Designing a nanobody against an archaeal phospholipase/carboxylesterase/thioesterase domain-containing protein

The surface this nanobody covers is made mostly of loops, with a few residues from helices, and it sets hydrophobic side chains beside a cluster of acidic ones. It belongs to a phospholipase/carboxylesterase/thioesterase domain-containing protein from Archaea.

Target sequence, possibly one domain of the protein: MLIWAHGLWGSPNGSKVTAIRESGIKVNSPDFNNMELDERVDILNELVSKEEVVLAGSSYGGLACALVAQQQPKQVKGMLLLAPALHLPEAPNNAPENLVAPKDLPITIIHSTTDEIVPISASQNYVDRSENKINLIEVEDSHVLENSIELIISETNKLLNR

Starting nanobody: QVQLVESGGGLVQPGGSLRLSCAASGFPFGYYTMNWYRQVPGQGLEWVTSIRYFGRTTYADSVKGRFTVSRDNPKSTVSLQMNSLKPEDTGVYYCMAYNVFQPEVVHWGQGTQVTVSS

Folding the sequences together gives this model.
């Protein structure tokens, strides 16, 4: 099962998650509207405790996914991060350098090298500090990855079909 | 061009109230934490309060319980309700914004004068 974590001002029915659903993938997409990071992480932690899942998240939602994967690594069997905000000082506890990937988790990150909202270095630094062979796919797009939808669907299927 | 414009300052008696407003333009307001700072005469710049993009607030101990910060994201404004004002609250009040995703990006207003005096 795929759980989708939308970004700061996103919705559970945004264009990216809608495209994933229309490709035939079953998606659980909680509504994080008006929720701070800690509240989003609490909801995701409850969802992953019920069964093993693939997490997918965009921007701020990608940060929430990375935190949950770090807290419950046995419950996450794959993770897809889209322009993830992994550099933010609020997590974990004003020490973003402590945010690392679980060793054996299959992880794909898709991030634009020209992202004007979240710098590509947020993903590059996460890769460099993690003892995980993260698949970082750098594209030329925007923060919302509007031209990378087929790549997003392809990488989602790879994580689900392991 | 980025602008932060404070308003609502003035002269008020001790125990009185004022409401400050900060109008923001030229940046995507919802990605910013908004703050109030004040410059008290003869002293340094003092942090007063912060409000995050979804409305979670924090306050300096000297103003907690007397001041309330709020924001209106559709209108790109932040407000500071100041009650039970004291002479030590006298100063120039500044609106400040920093980007949640790039916190080194900081914008300052020009300030509004608050004078608490008989």
């Amino acid at each position: 099962m795929l759980i989708w974590a939308h970004g700061l001002w996103g919705s559970p029915n945004g264009s990216k998650v809608t495209a994933i659903r229309e490709s035939g993938i079953k998606v659980n997409s909680p509504d994080f509207n008006n929720m701070e990071l800690d509240e989003r992480v609490d909801i995701l932690n409850e969802l992953v405790s019920k069964e093993e899942v693939v997490l997918a998240g965009s921007s701020y939602g990608g940060l929430a996914c990375a935190l949950v994967a770090q807290q419950q690594p046995k419950q996450v069997k794959g993770m897809l991060l889209l322009a993830p905000a992994l550099h933010l000082p609020e997590a974990p506890n004003n020490a973003p350098e402590n945010l690392v990937a679980p060793k054996d988790l299959p992880i794909t990150i898709i991030h634009s090298t020209t992202d004007e909202i979240v710098p590509i270095s947020a993903s590059q630094n996460y890769v460099d500090r993690s003892e995980n062979k993260i698949n970082l796919i750098e594209v030329e797009d925007s923060h919302v990855l509007e031209n990378s939808i087929e790549l997003i669907i392809s990488e989602t299927n790879k994580l689900l079909n392991r | 061009q980025v602008q932060l414009v404070e308003s609502g300052g003035g002269l008020v008696q001790p125990g009185g109230s004022l409401r400050l407003s900060c109008a923001a333009s030229g940046f995507p307001f919802g990605y910013y934490t908004m703050n109030w700072y004040r410059q008290v005469p003869g002293q340094g710049l003092e942090w007063v309060t912060s409000i995050r993009y979804f409305g979670r607030t924090t306050y300096a101990d000297s103003v907690k319980g007397r001041f309330t910060v709020s924001r209106d994201n559709p209108k790109s404004t932040v407000s500071l309700q100041m009650n039970s004002l004291k002479p030590e609250d006298t100063g120039v009040y500044y609106c400040m914004a920093y980007n949640v995703f790039q916190p080194e990006v900081v914008h300052w207003g020009q300030g509004t004068q608050v004078t608490v005096s008989s």

All structures and shifts in binding described here come from computation, with no laboratory measurement. Residues are numbered sequentially along each chain, not by an antibody scheme. Every change is made in the binder, on the best design so far, called the template.

What happens when CDR2 receives F54M and R56E?

Result: The predicted effect is negative. In the template, Phe54 lies against target Leu8, Trp9 and Asn34 through Glu36, while Arg56 forms salt bridges with target Asp38 and Glu39. The variant cannot be placed reliably, but a glutamate facing those acids would probably be repelled.

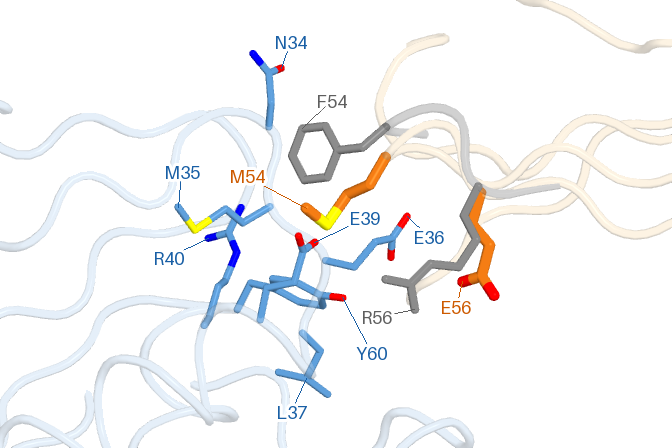
F54M and R56E laid onto the template's pose near target Asn34, Met35, Glu36 and Glu39, with old side chains gray, new ones orange and target residues blue. Only one of the repeated predictions is pictured each time, with dashes for its possible hydrogen bonds; the text counts only contacts that most of the models share.

How does F54Y fare together with F101P in CDR3?

Result: The pair is strongly disfavored by the calculation. Binder Phe101 had nestled among target Leu8, Ala85, Leu88, Ile117 and Val118, with a backbone hydrogen bond to His87. The new binding mode is uncertain, though proline, lacking both an aromatic ring and a backbone NH, seems poorly suited to that role.

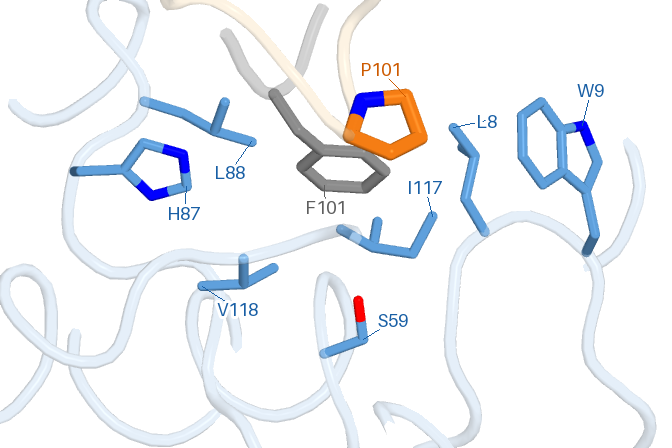
F101P among target Leu8, His87, Leu88, Ile117 and Val118.

What about G30L in CDR1, with R52H and Y53R in CDR2?

Result: The modelled interaction gets much weaker. The template's Gly30 hydrogen-bonds through its backbone to target Trp9, Arg52 pairs with target Glu36 and Glu90, and Tyr53 hydrogen-bonds to target Tyr60. A shorter, mostly neutral histidine would probably lose the salt bridges, but no dependable pose is available to show it.

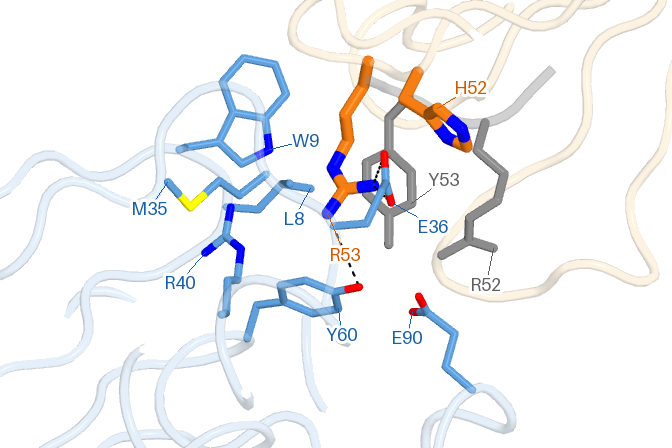
Y53R and R52H near target Leu8, Glu36, Tyr60 and Glu90.

What do R56K and F101T do?

Result: They are predicted to be highly deleterious, and the binder's placement is again unclear. Lysine keeps the charge that faced target Asp38 and Glu39, though with different hydrogen-bonding geometry, and threonine would fill much less of the hydrophobic pocket around binder Phe101. Either could be responsible.

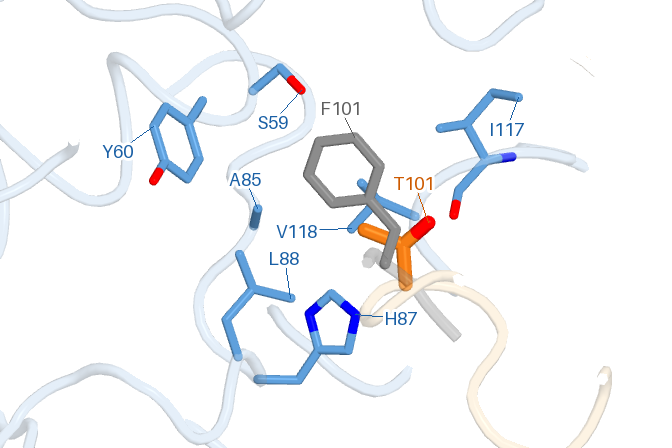
F101T laid onto the template's pose, with target Ala85, His87, Leu88, Ile117 and Val118.

How does the binder respond to Y53P and V100L?

Result: The predicted effect is positive, and this variant becomes the template. Pro53 gives up the tyrosine's contacts with target Leu8 and Tyr60 and only grazes Trp9. Binder Leu100 rests on target Leu8, where valine had just brushed Leu88. Added hydrophobic contact or a stiffer CDR2 may outweigh the lost hydrogen bond.

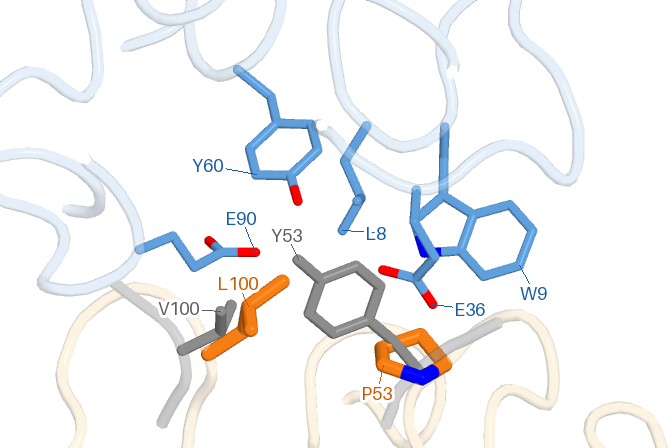
Y53P and V100L beside target Leu8, Trp9 and Tyr60.

What follows from pairing F54Y with R56N?

Result: The calculation strongly disfavors it. Tyr54 keeps the phenylalanine's contacts, reaches target Met35, and adds hydrogen bonds to target Arg40 and the Leu8 backbone. Asn56 hydrogen-bonds to target Glu36 but loses the salt bridges to Asp38 and Glu39. The new bonds may be a poor trade for charge pairing, or the hydroxyl may be costly to bury.

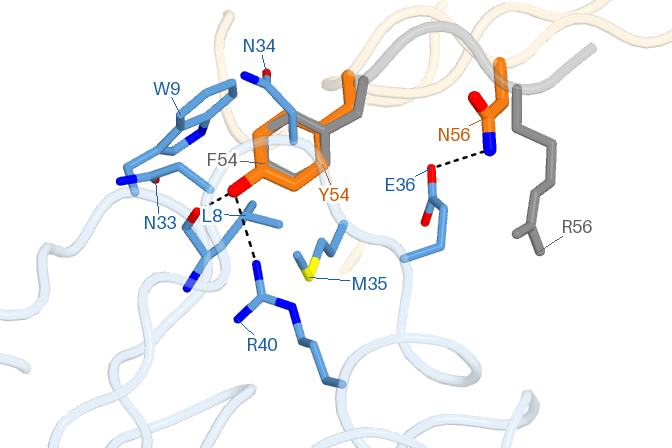
F54Y and R56N with target Leu8, Met35, Glu36 and Arg40.

What is the effect of Q102R and V106T in CDR3?

Result: The modelled interaction gets stronger, and both changes are carried forward. Gln102 had hydrogen-bonded to the backbone of target Glu116 and Ile117; arginine keeps the first bond and leans on Pro119. Its charge may suit this acidic loop, although binder position 106, without lasting target contact before or after, could contribute indirectly.

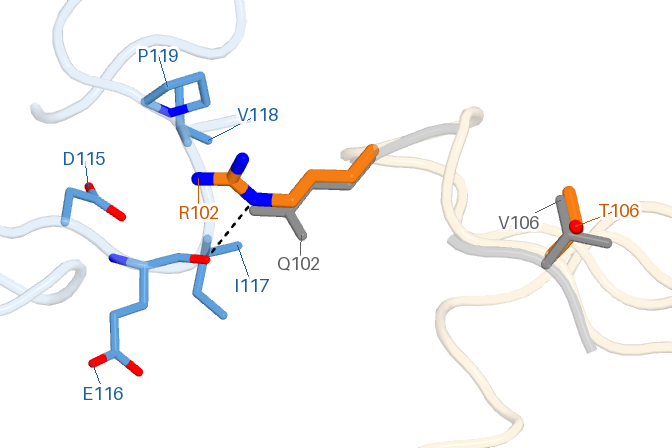
Q102R and V106T, with the target loop from Asp115 to Pro119.

How do Y98Q, L100V and V105I work out?

Result: They are predicted to be beneficial and enter the template. The contacts do not explain why. Binder positions 98 and 105 make no stable target contact, the restored Val100 only skims target Leu8 and Leu88 where leucine had pressed on Leu8 and Glu90, and binder Arg102 loses its packing against target Pro119.

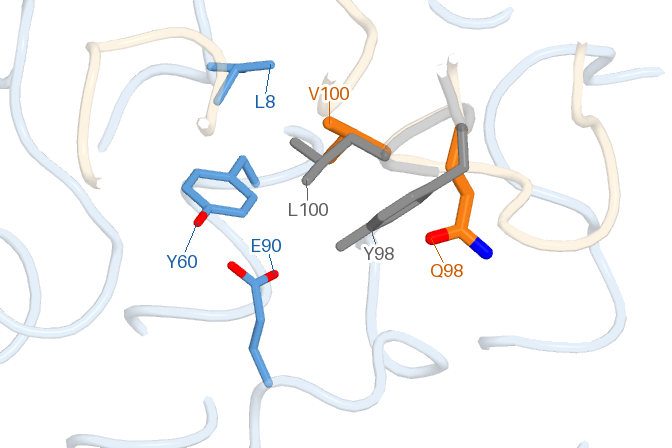
L100V and Y98Q, with target Leu8, Tyr60 and Glu90.

What if P53R is combined with R102L?

Result: The predicted effect is strongly negative. Arg53 settles against target Trp9, while binder Gly30 and Phe54 lose their hold on that residue and Tyr31 leaves target Leu8. Leu102 exchanges the hydrogen bond to target Glu116 for contact with Pro119. Binder Phe101 also reaches Trp9 now, so the cost may lie in rearrangement around the tryptophan.

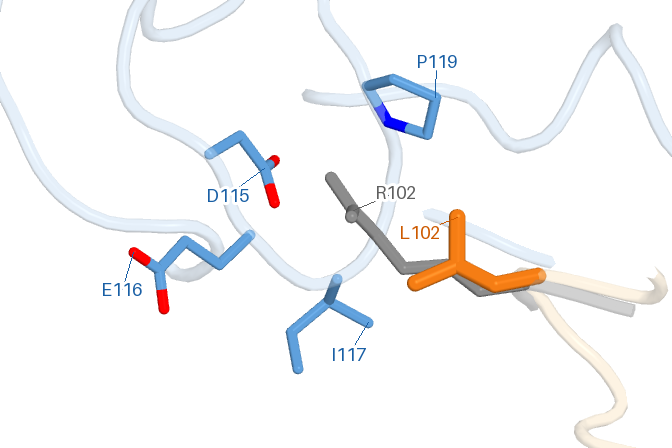
R102L next to target Asp115, Glu116, Ile117 and Pro119.

What comes of T33E in CDR1 and N99L in CDR3?

Result: This variant is predicted to be very deleterious. Neither position holds a steady contact with the target, before or after, so the contacts offer no explanation. An effect on the binder's own loops is possible.

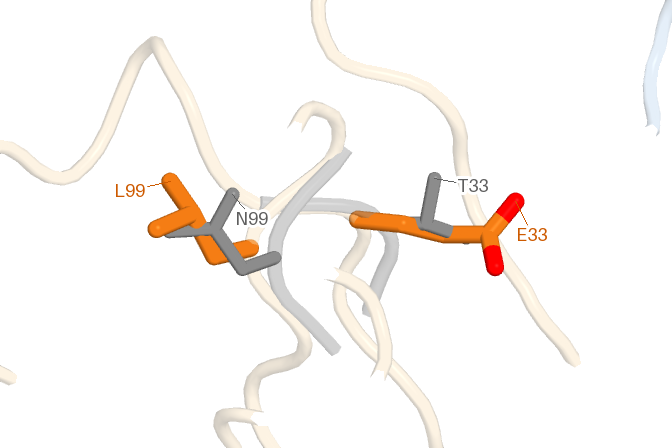
T33E and N99L, with no target residue close enough to draw.

And what of P28D in CDR1 with N99L?

Result: This pair is favored by the calculation and becomes the template. Again, no direct contact accounts for the outcome. Since both variants share N99L, the comparison suggests that T33E was the liability, that P28D helps, or both.

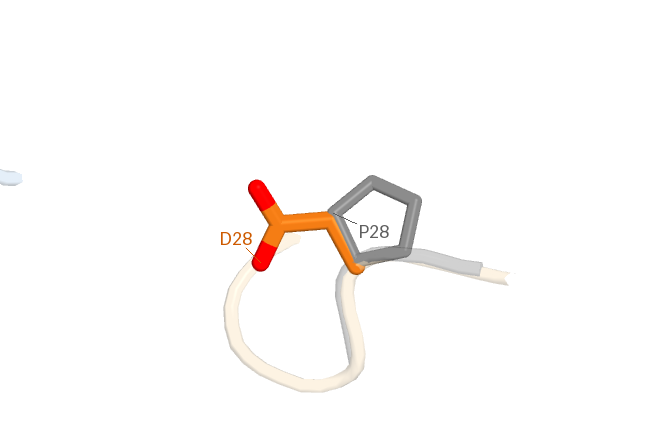
P28D, with no target residue near enough to be shown.

What happens with Y31L and F54L?

Result: The modelled interaction gets weaker. Leu31 keeps target Trp9 but loses Leu8, while Leu54 keeps target Leu8 and Asn34 but loses Trp9 and Met35. Binder Pro53 moves against Trp9, and the hydrogen bond from binder Gly30 disappears. Leucines probably cover this patch less fully than aromatic rings.

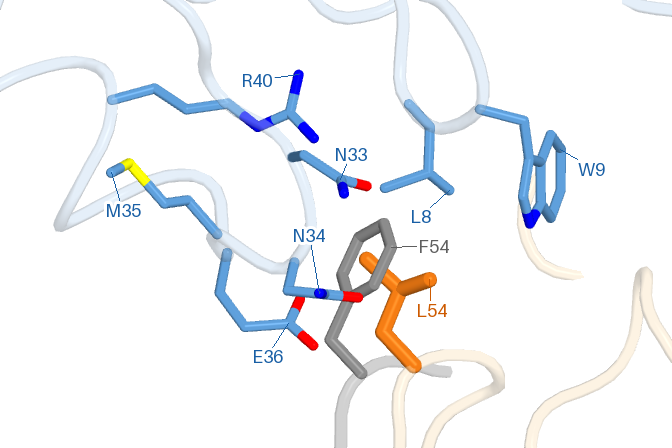
F54L facing target Leu8, Trp9, Asn34 and Met35.

How does a variant with P53F and R102Q compare?

Result: It is heavily disfavored by the calculation. Phe53 meets target Leu8, Glu36 and Tyr60, where proline hardly reached the surface. Gln102 hydrogen-bonds to the backbone of target Glu116, in a loop that Arg102 touches only lightly in the current template. These apparent gains leave the outcome unexplained.

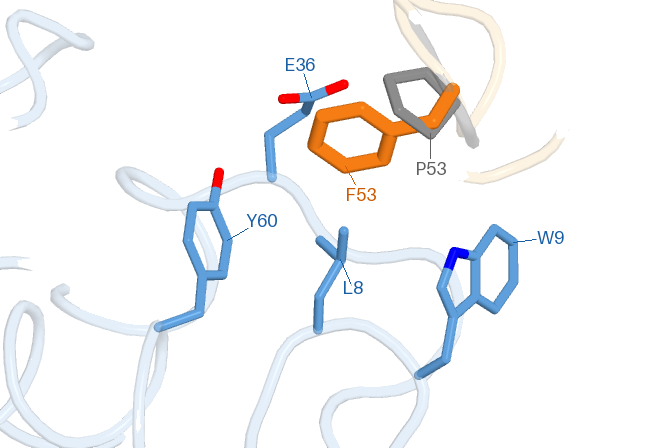
P53F with target Leu8, Trp9, Glu36 and Tyr60.

What do Y31L, T57A and R102Q do together?

Result: Their predicted effect is negative. Leu31 loses target Leu8 and retains only a faint contact with Trp9, while binder position 57 has no steady partner. Gln102 bonds to the backbone of target Glu116 and Ile117, and binder Arg52 and Pro103 gain contacts with target Tyr60 and Pro89, respectively. Losing the aromatic ring may outweigh these additions.

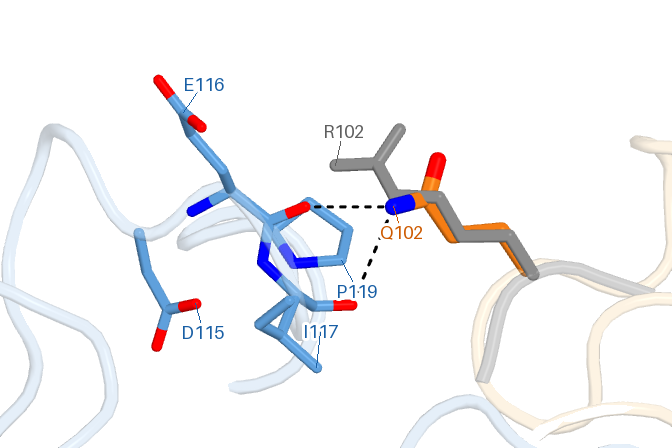
R102Q beside target Asp115, Glu116, Ile117 and Pro119.

What if T106V accompanies P53F and R102Q?

Result: The modelled interaction becomes far weaker. Phe53 again lies against target Leu8, Glu36 and Tyr60, and Gln102 again bonds to the backbone of target Glu116. Restoring binder Val106 adds no target contact and does not rescue the pair.

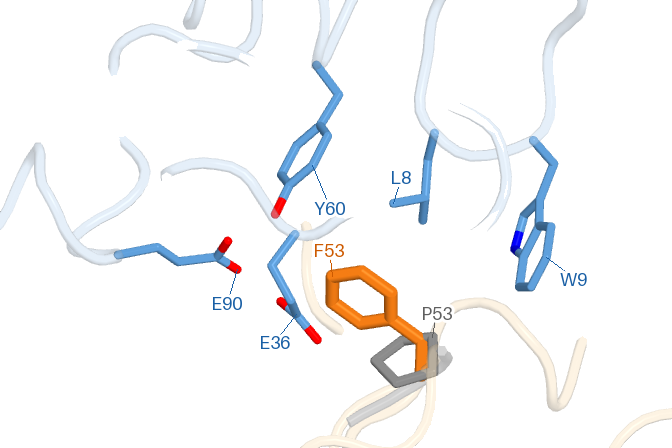
P53F near target Leu8, Glu36, Tyr60 and Glu90.

How does P53F fare alongside G30I and T57A?

Result: The combination is predicted to be strongly deleterious. Ile30 keeps the backbone hydrogen bond to target Trp9 and adds packing there, Phe53 contacts target Leu8, Trp9 and Glu36, and Ala57 makes no lasting contact. Every variant carrying P53F does much worse, with or without R102Q, which casts suspicion on the new ring or the loss of proline.

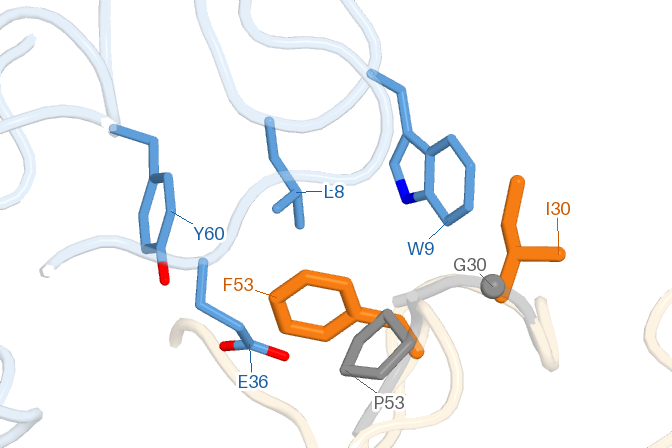
P53F and G30I around target Leu8, Trp9 and Glu36.

What is the outcome of G30S, F54L and R102L?

Result: The calculation disfavors them. Ser30 preserves the backbone bond to target Trp9 and also rests against it, Leu102 sits on target Pro119, and binder Arg52 gains a hydrogen bond to target Tyr60. Leu54, however, loses target Met35. Its smaller surface or the missing charge at binder position 102 may be the cause.

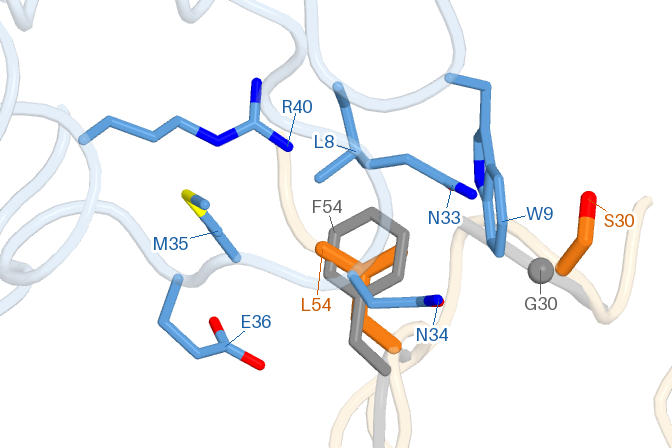
F54L and G30S with target Leu8, Trp9, Asn34 and Met35.

The best design overall is the template carrying P28D, Y53P, Y98Q, N99L, Q102R, V105I and V106T, with position 100 back at valine. Its modelled interaction is much stronger than the starting design's, and its interface is predicted with confidence.

Final sequence: QVQLVESGGGLVQPGGSLRLSCAASGFDFGYYTMNWYRQVPGQGLEWVTSIRPFGRTTYADSVKGRFTVSRDNPKSTVSLQMNSLKPEDTGVYYCMAQLVFRPEITHWGQGTQVTVSS

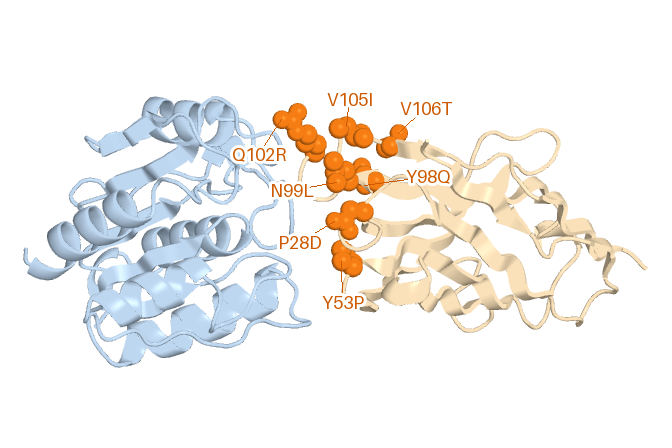
The whole final complex, with the target pale blue, the binder pale orange and side chains that differ from the start as orange spheres.

What does this target want from a binder?

The predictions favor aromatic rings on its hydrophobic patches. Binder Tyr31 and Phe54 cover target Leu8 and Trp9, with Phe54 extending to target Asn34 and Met35. Binder Phe101 occupies the pocket of target Leu8, Tyr60, Ala85, Leu88, Ile117 and Val118. Backbone hydrogen bonds link binder Gly30 and Phe101 to target Trp9 and His87, respectively.

They also favor arginines opposite the acids: binder Arg52 for target Glu36 and Glu90, and binder Arg56 for target Asp38 and Glu39. At the margins, the preferred binder has proline at 53 and arginine at 102, and several of its retained changes make no steady target contact at all.

The calculations argue against replacing those rings with smaller side chains, giving up the salt bridges, or putting bulky residues at binder positions 30 and 53, and they cast doubt on glutamate at 33. Extra contacts alone are a poor guide to predicted binding here. Because changes always come in groups, each single-position preference remains an inference.